# Changing a minibinder against Asp f 15

The binder covers a patch of the fungal allergen Asp f 15 made of loops, short helical stretches and strands, where charged and polar side chains lie beside prolines and a tryptophan.

Target sequence: MKFTTPISLISLFVSSALAAPTPENEARDAIPVSVSYDPRYDNAGTSMNDVSCSNGVNGLVTKWPTFGSVPGFARIGGAPTIPGWNSPNCGKCYKLQYEQNTIYVTAIDAAPGGFNIATSAMDQLTNGMAVELGRVQATYEEADPSHCASGV

Starting minibinder, 69 residues: EELEYDGYRIFVDRNEDGDLHLNLYPADESPADANPYRFVRRSDGADPEWLGSKDDPQARRVAREVLNQ

This is the structural model for those sequences.
């Protein structure tokens, strides 16, 4: 009669084990990231075939044939979560925060170094300082697509 | 696919149509500290197209050399 408590320890850890799987919503945690601009993403007429999120099952060209057809244009750009063509992250909405500002951008392109967004979108993030700053250190997290459409 | 050529770190990606997308970063910088130079070669054999916002003759030359293998 030496083991009077082993069962109580198991039941406690069973509760903890049920909570142990981290939900796939960790994208809501803010992650440090650089943000830079590219004026190419300001061009509404540009074909979606010109970016990594072009065709394929996860591509965007069938629903958004041009940049201007993306809900919330010109808040679009390349994201570091997209390694290349047909990423499952194509078309995802990301919340970017810099200082007191928040914007929501739709990821349409690969950008392994950090977010690379329309100049007008980076101006919203930086109070009109996109070109002057060139690049900022911000945070990102995944957001519901409705935020990218509405801007809020 | 990632490779290094002539002072650039180059990310190569191929789409369903066989187009090649290249993102070129200066090899002496972290990608987090530099903007990429973007090129595409269409599968129809057309010359590589510069997709970036400003002209860069050196990046264009390097991209063409990589695409010609």
């Amino acid at each position: 009669m030496k083991f009077t408590t082993p069962i109580s320890l198991i039941s406690l850890f069973v509760s903890s084990a049920l909570a142990a799987p981290t939900p796939e919503n960790e994208a809501r945690d803010a992650i440090p990231v650089s943000v830079s601009y590219d004026p190419r993403y300001d061009n509404a007429g540009t074909s979606m075939n010109d970016v990594s999120c072009s065709n394929g099952v996860n591509g965007l060209v069938t629903k958004w044939p041009t940049f201007g057809s993306v809900p919330g244009f010109a808040r679009i750009g390349g994201a570091p979560t997209i390694p290349g063509w047909n990423s499952p992250n194509c078309g995802k909405c990301y919340k970017l925060q810099y200082e007191q500002n928040t914007i929501y951008v739709t990821a349409i392109d690969a950008a392994p170094g950090g977010f690379n967004i329309a100049t007008s979108a980076m101006d919203q993030l930086t109070n009109g300082m996109a070109v002057e700053l060139g690049r900022v250190q911000a945070t990102y997290e995944e957001a519901d697509p409705s935020h990218c459409a509405s801007g809020v | 696919e990632e490779l290094e050529y002539d002072g650039y770190r180059i990310f190569v990606d191929r789409n369903e149509d066989g187009d090649l997308h290249l993102n070129l970063y200066p090899a002496d910088e972290s990608p987090a500290d530099a903007n990429p130079y973007r090129f595409v070669r269409r599968s129809d054999g057309a010359d590589p197209e510069w997709l970036g916002s400003k002209d860069d003759p050196q990046a264009r030359r390097v991209a063409r050399e990589v695409l010609n293998q």

All structures here are models, and every verdict on binding is computed from them, not measured. Each round changes the template, the best binder so far, and is compared with it.

## Round 1: Arg42Met

The binder's loop residue Arg42 forms a salt bridge with target Asp50 and a hydrogen bond to the backbone of target Asn49. How does methionine fare here?

The variant is predicted to bind more weakly and cannot be placed reliably on the target. Methionine is long but uncharged, so it probably loses both interactions.

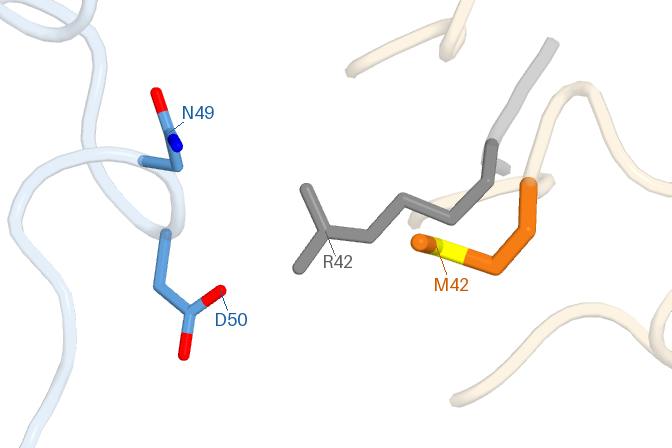
Arg42Met near target Asn49 and Asp50, with the old side chain gray, the new one orange and target residues blue. Dashes in these pictures mark polar contacts in a single prediction; some don't hold up in repeat predictions, and the text doesn't count them.

## Round 2: Ala34Phe

Ala34, in a binder loop, hydrogen-bonds to target Arg135 through its backbone. What does a large ring do?

Predicted binding is essentially unchanged, and the template stays. Phe34 only grazes Arg135, so its bulk seems to add little.

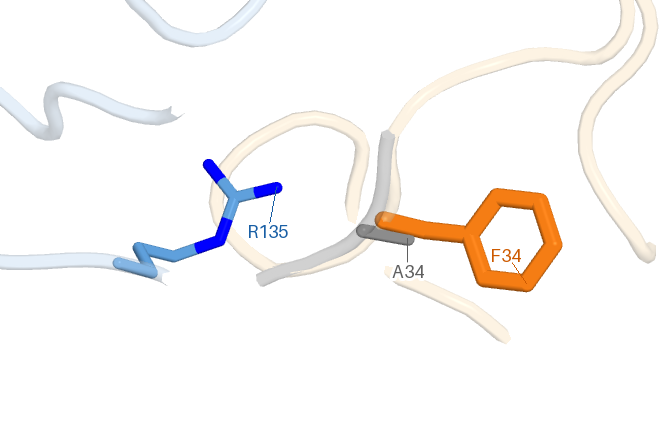
Ala34Phe beside target Arg135.

## Round 3: Arg42His

Can histidine take over binder Arg42's bonds to target Asn49 and Asp50?

Weaker binding is predicted, with no dependable placement. Histidine is shorter and mostly neutral; like methionine, it probably lacks the charge that Asp50 favors.

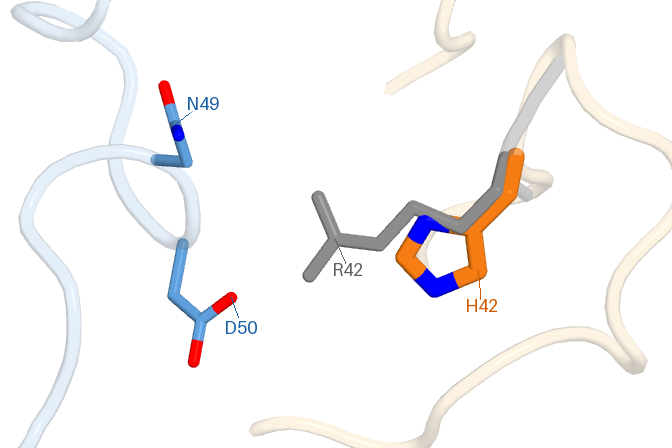
Arg42His near target Asn49 and Asp50, with the variant laid onto the earlier design's pose.

## Round 4: Gly52Ser

The binder's loop residue Gly52 has no lasting contact with the target. What follows from adding a small polar side chain?

This variant is predicted to bind more tightly and becomes the template. Ser52 just brushes target Asp38. Elsewhere, binder Asn15 settles against target Asn55, binder Asn23 bonds to the backbone of target Ala110, and binder Arg38 meets target Arg40, while binder Leu51 loses its bond to Arg40. Serine may help indirectly by restricting the loop's flexibility.

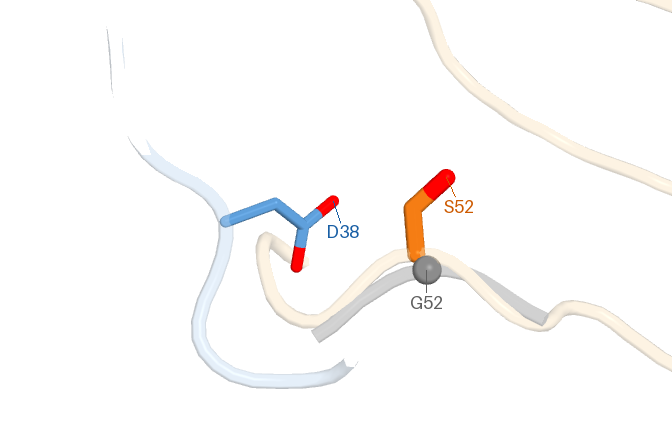
Gly52Ser beside target Asp38.

## Round 5: Asp6Arg + Asn35Arg

In the binder's loops, Asp6 makes no steady target contact, while Asn35 hydrogen-bonds to target Ser36 and Arg135. What happens when both become arginine?

The pair is predicted to bind much more weakly, and its placement is uncertain. Repulsion between Arg35 and target Arg135 is plausible, but the two changes cannot be separated.

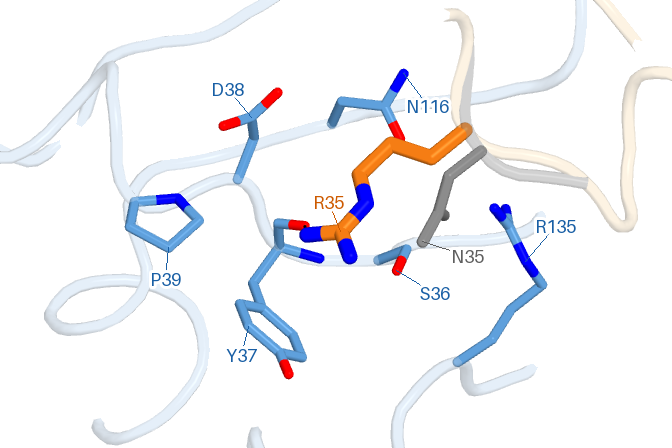
Asn35Arg among target Ser36, Tyr37, Asp38, Pro39, Asn116 and Arg135.

## Round 6: Phe11His

Phe11, on the binder's second strand, rests against target Pro112. How does a smaller, polar ring compare?

Tighter binding is predicted, and His11 joins the template. It makes no steady contact in this model, but binder Pro31 now lies against Pro112. Binder Asn35 gains a bond to the backbone of target Tyr37, and binder Arg38 to target Ser52, while binder Asn23 and Ala34 lose theirs. The benefit may come from this resettling.

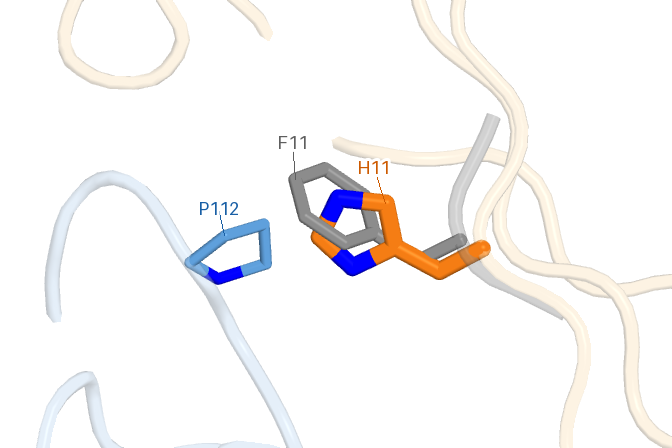
Phe11His beside target Pro112.

## Round 7: His21Arg

His21, on the binder's third strand, nestles against target Asp50 and Val51. How does arginine suit this spot?

The model predicts far weaker binding. Arg21 keeps the Val51 contact and bonds to Asp50's backbone, without a salt bridge. Despite some new bonds elsewhere, binder Asn15 and Glu16 lose contacts with target Asn55, and binder Pro31 leaves target Pro112. The longer side chain may unsettle the fit.

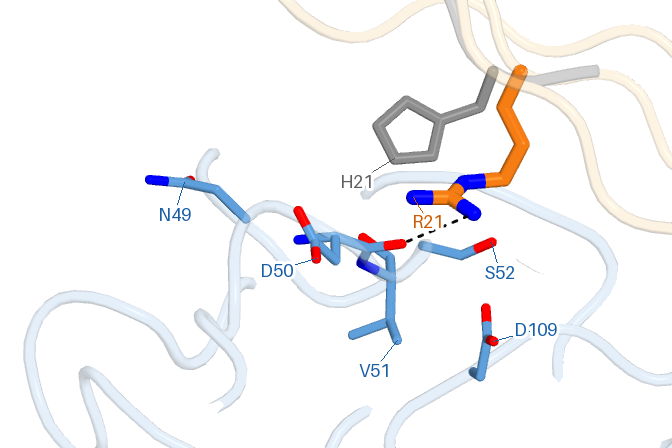
His21Arg among target Asn49, Asp50, Val51, Ser52 and Asp109.

## Round 8: Asp17Glu

The binder's loop residue Asp17 hydrogen-bonds to target Asn55. What does the same charge on a longer side chain do?

It is predicted to bind much more weakly. Glu17 only skims Asn55, and binder Asn15 and Pro31 lose their target contacts with Asn55 and Pro112. The extra carbon probably spoils the hydrogen bond's geometry.

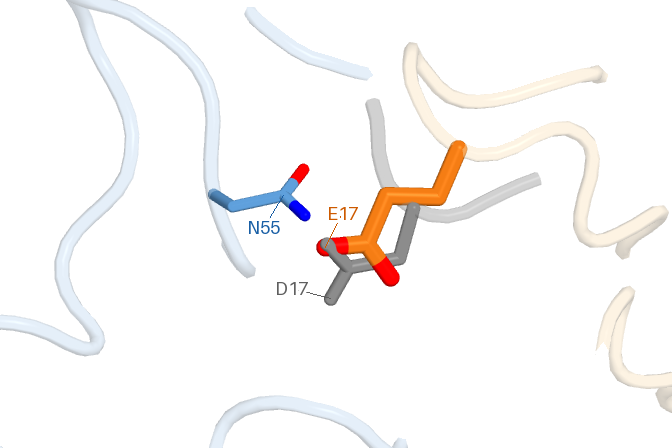
Asp17Glu beside target Asn55.

## Round 9: Pro31Arg + Arg38Lys

The binder's loop residue Pro31 touches target Pro112. Arg38, on its fourth strand, lies near target Arg40, forms a salt bridge with target Asp109, and bonds to target Ser52 and the Asp50 backbone. What comes of replacing both?

Predicted binding falls sharply. Arg31 finds no steady partner, Lys38 keeps only the salt bridge, and binder Ala32 and Asn35 lose bonds to target Ser34 and Arg135, respectively. Losing either proline's rigidity or arginine's branched hydrogen-bonding group could be responsible.

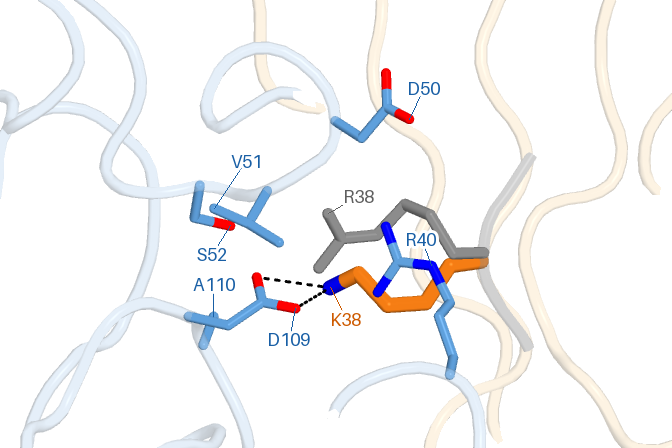
Arg38Lys among target Arg40, Asp50, Val51, Ser52, Asp109 and Ala110.

## Round 10: Asn35Gln

Binder Asn35 hydrogen-bonds to target Ser36, Arg135 and the Tyr37 backbone. How does a longer amide fare?

The variant is expected to bind more weakly. Gln35 makes only glancing contacts with target Tyr37, Asp38, Asn116 and Arg135, and binder Pro31 leaves target Pro112. Glutamine seems too long for these bonds.

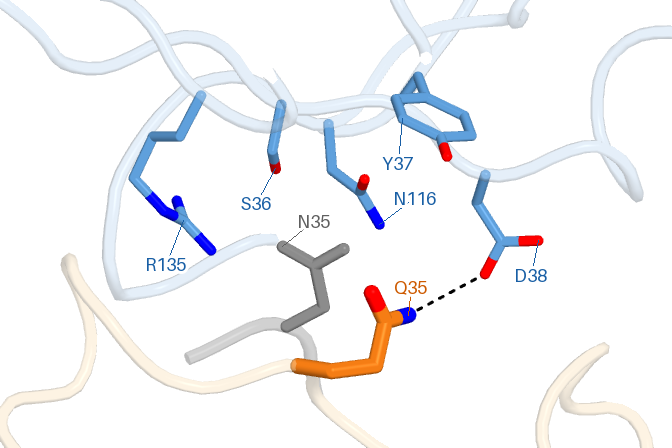
Asn35Gln among target Ser36, Tyr37, Asp38, Asn116 and Arg135.

## Round 11: Asp17Ser + Asn35Asp

Binder Asp17 bonds to target Asn55, and binder Asn35 to target Ser36, Tyr37 and Arg135. What results from removing a negative charge at one site and adding one at the other?

The design is predicted to bind more tightly, and both changes enter the template. Ser17 keeps the Asn55 bond. Asp35 gives up Tyr37 but keeps Ser36 and forms a salt bridge with Arg135, while binder Pro36 settles against target Asn116. The salt bridge is a plausible reason, though neither change is tested alone.

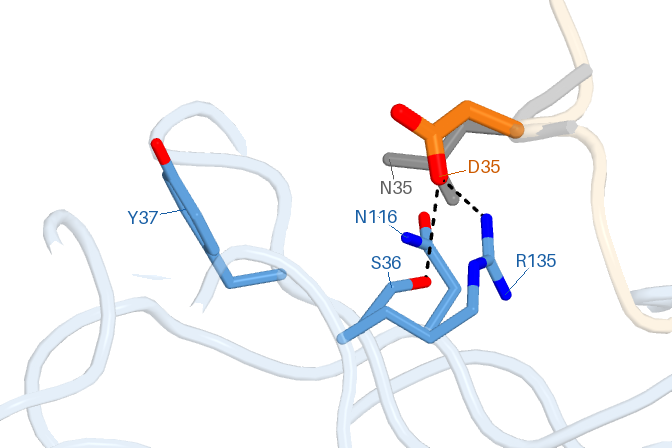
Asn35Asp among target Ser36, Tyr37, Asn116 and Arg135.

## Round 12: His21Arg

Binder His21 still lies against target Asp50 and Val51. How does arginine behave in the updated template?

Much weaker binding is again predicted. Arg21 touches Val51 and bonds to Asp50's backbone. Binder Arg38 trades target Ser52 for other partners, and binder Asn15 leaves target Asn55, again suggesting a disturbed fit.

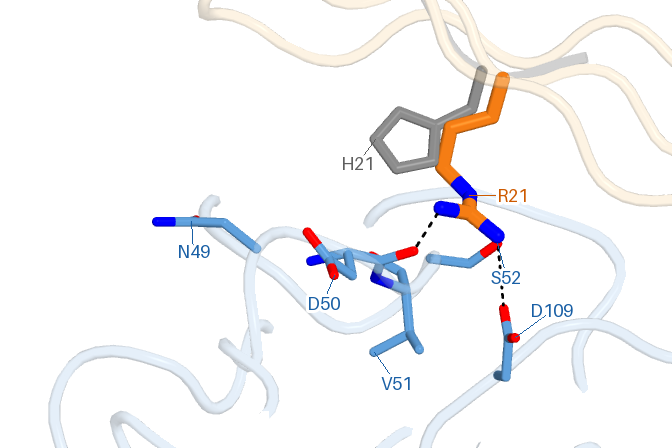
His21Arg with target Asn49, Asp50, Val51, Ser52 and Asp109.

## Round 13: Ala32Asp

The backbone of Ala32, in a binder loop, bonds to target Ser34 and Arg135. What is the effect of an acidic side chain?

This version is predicted to bind more weakly. Asp32 keeps the same backbone bonds, so the contacts do not explain the loss.

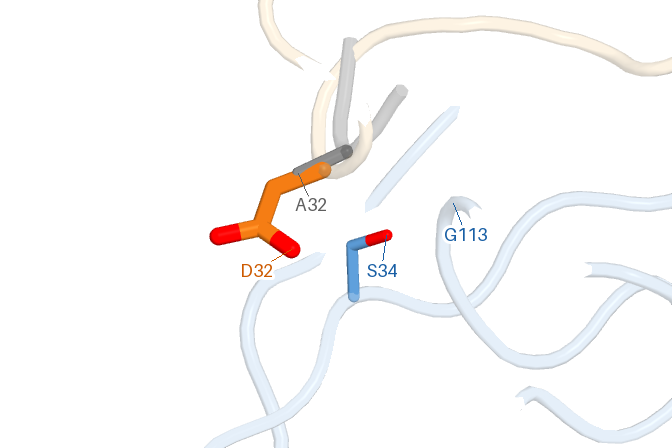
Ala32Asp near target Ser34 and Gly113.

## Round 14: Glu16Leu + Asp33Leu

In the binder's loops, Glu16 bonds to target Asn55 and Gly56 and leans on target Trp85, while Asp33 grazes target Arg135. What do two leucines do?

Binding is predicted to be far weaker, and the binder sits differently. Leu16 now meets target Arg40, Tyr41, Val51, Phe67 and Asp109; Leu33 has no steady contact. Losing Glu16's polar anchoring may explain the move, but either change could contribute.

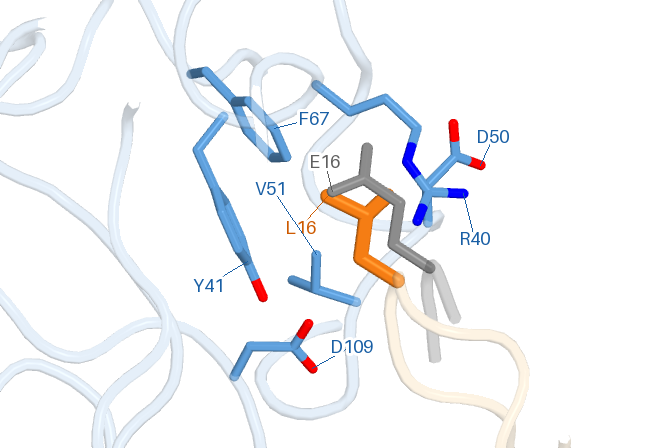
Glu16Leu among target Arg40, Tyr41, Asp50, Val51, Phe67 and Asp109, with the old binder laid onto the new pose.

## Round 15: His21Arg + Asn23Phe

On the binder's third strand, His21 contacts target Asp50 and Val51, and Asn23 lightly touches target Ala110 and Pro112. How do arginine and phenylalanine fare together?

The combination is predicted to bind much more weakly. Phe23 rests on Ala110, and Arg21 bonds to the backbones of target Asn49 and Asp50, but binder Asn15 and Glu16 lose contacts with target Asn55. Arg21 alone could account for the drop, leaving Phe23's effect unknown.

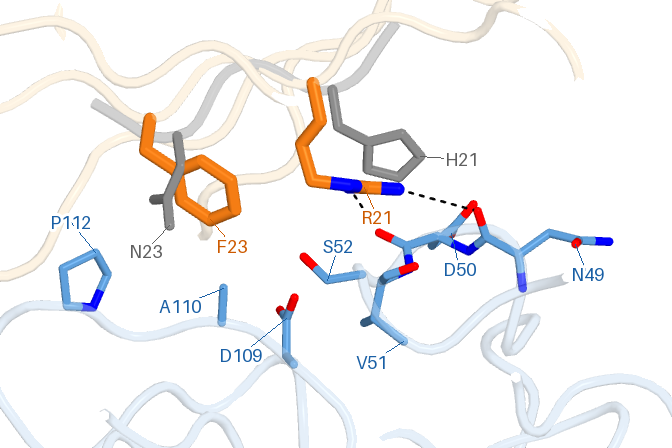
His21Arg + Asn23Phe among target Asn49, Asp50, Val51, Ser52, Asp109, Ala110 and Pro112.

## Round 16: Glu49Arg

The binder's loop residue Glu49 has no lasting target contact. What does reversing its charge do?

Predicted binding weakens greatly. Arg49 forms a salt bridge with target Asp50, but binder Arg38 loses its bond to target Ser52, and binder Ser53 its backbone bond to target Asp38. The newcomer may compete with binder Arg42 for Asp50, though the contacts do not establish this.

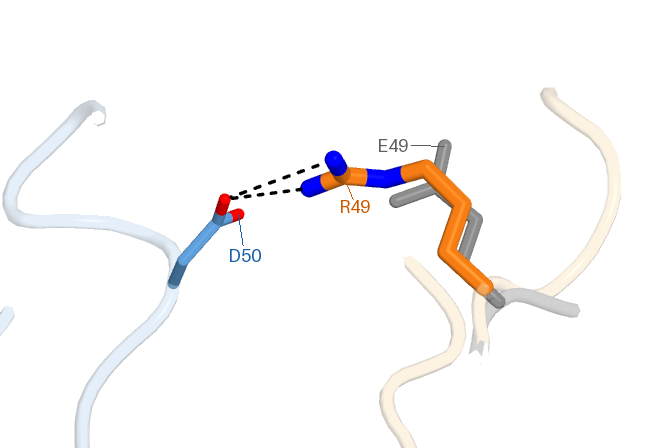
Glu49Arg beside target Asp50.

## What this target wants

The best design comes from round 11 and carries Phe11His + Asp17Ser + Asn35Asp + Gly52Ser. It is predicted to bind far more tightly than the start, with a confidently modeled interface.

Final sequence: EELEYDGYRIHVDRNESGDLHLNLYPADESPADADPYRFVRRSDGADPEWLSSKDDPQARRVAREVLNQ

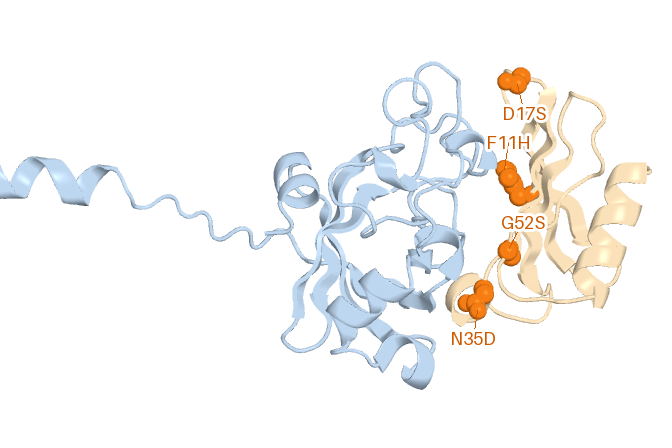
The final complex, with the target pale blue, the binder pale orange and side chains that differ from the start as orange spheres.

The predictions favor matched charges: binder Arg42 against target Asp50, binder Arg38 against target Asp109, and a short acid at binder position 35 against target Arg135 and Ser36. Around target Asn55 and Trp85, they favor keeping binder Asp13, Asn15 and Glu16, with a short hydrogen-bonding side chain at 17.

Compact rings suit the other contacts, with binder His21 against target Val51, and binder Tyr25 and Pro31 against target Pro112. Serine is favored at binder position 52, and histidine at 11, where it bonds to the backbone of target Pro83 in the final model.

In the binder, the predictions argue against longer side chains at 17 and 35, uncharged replacements at 42, aspartate at 32, and arginine at 21 or 49. A new contact can accompany weaker predicted binding, so judge it by what happens across the whole interface.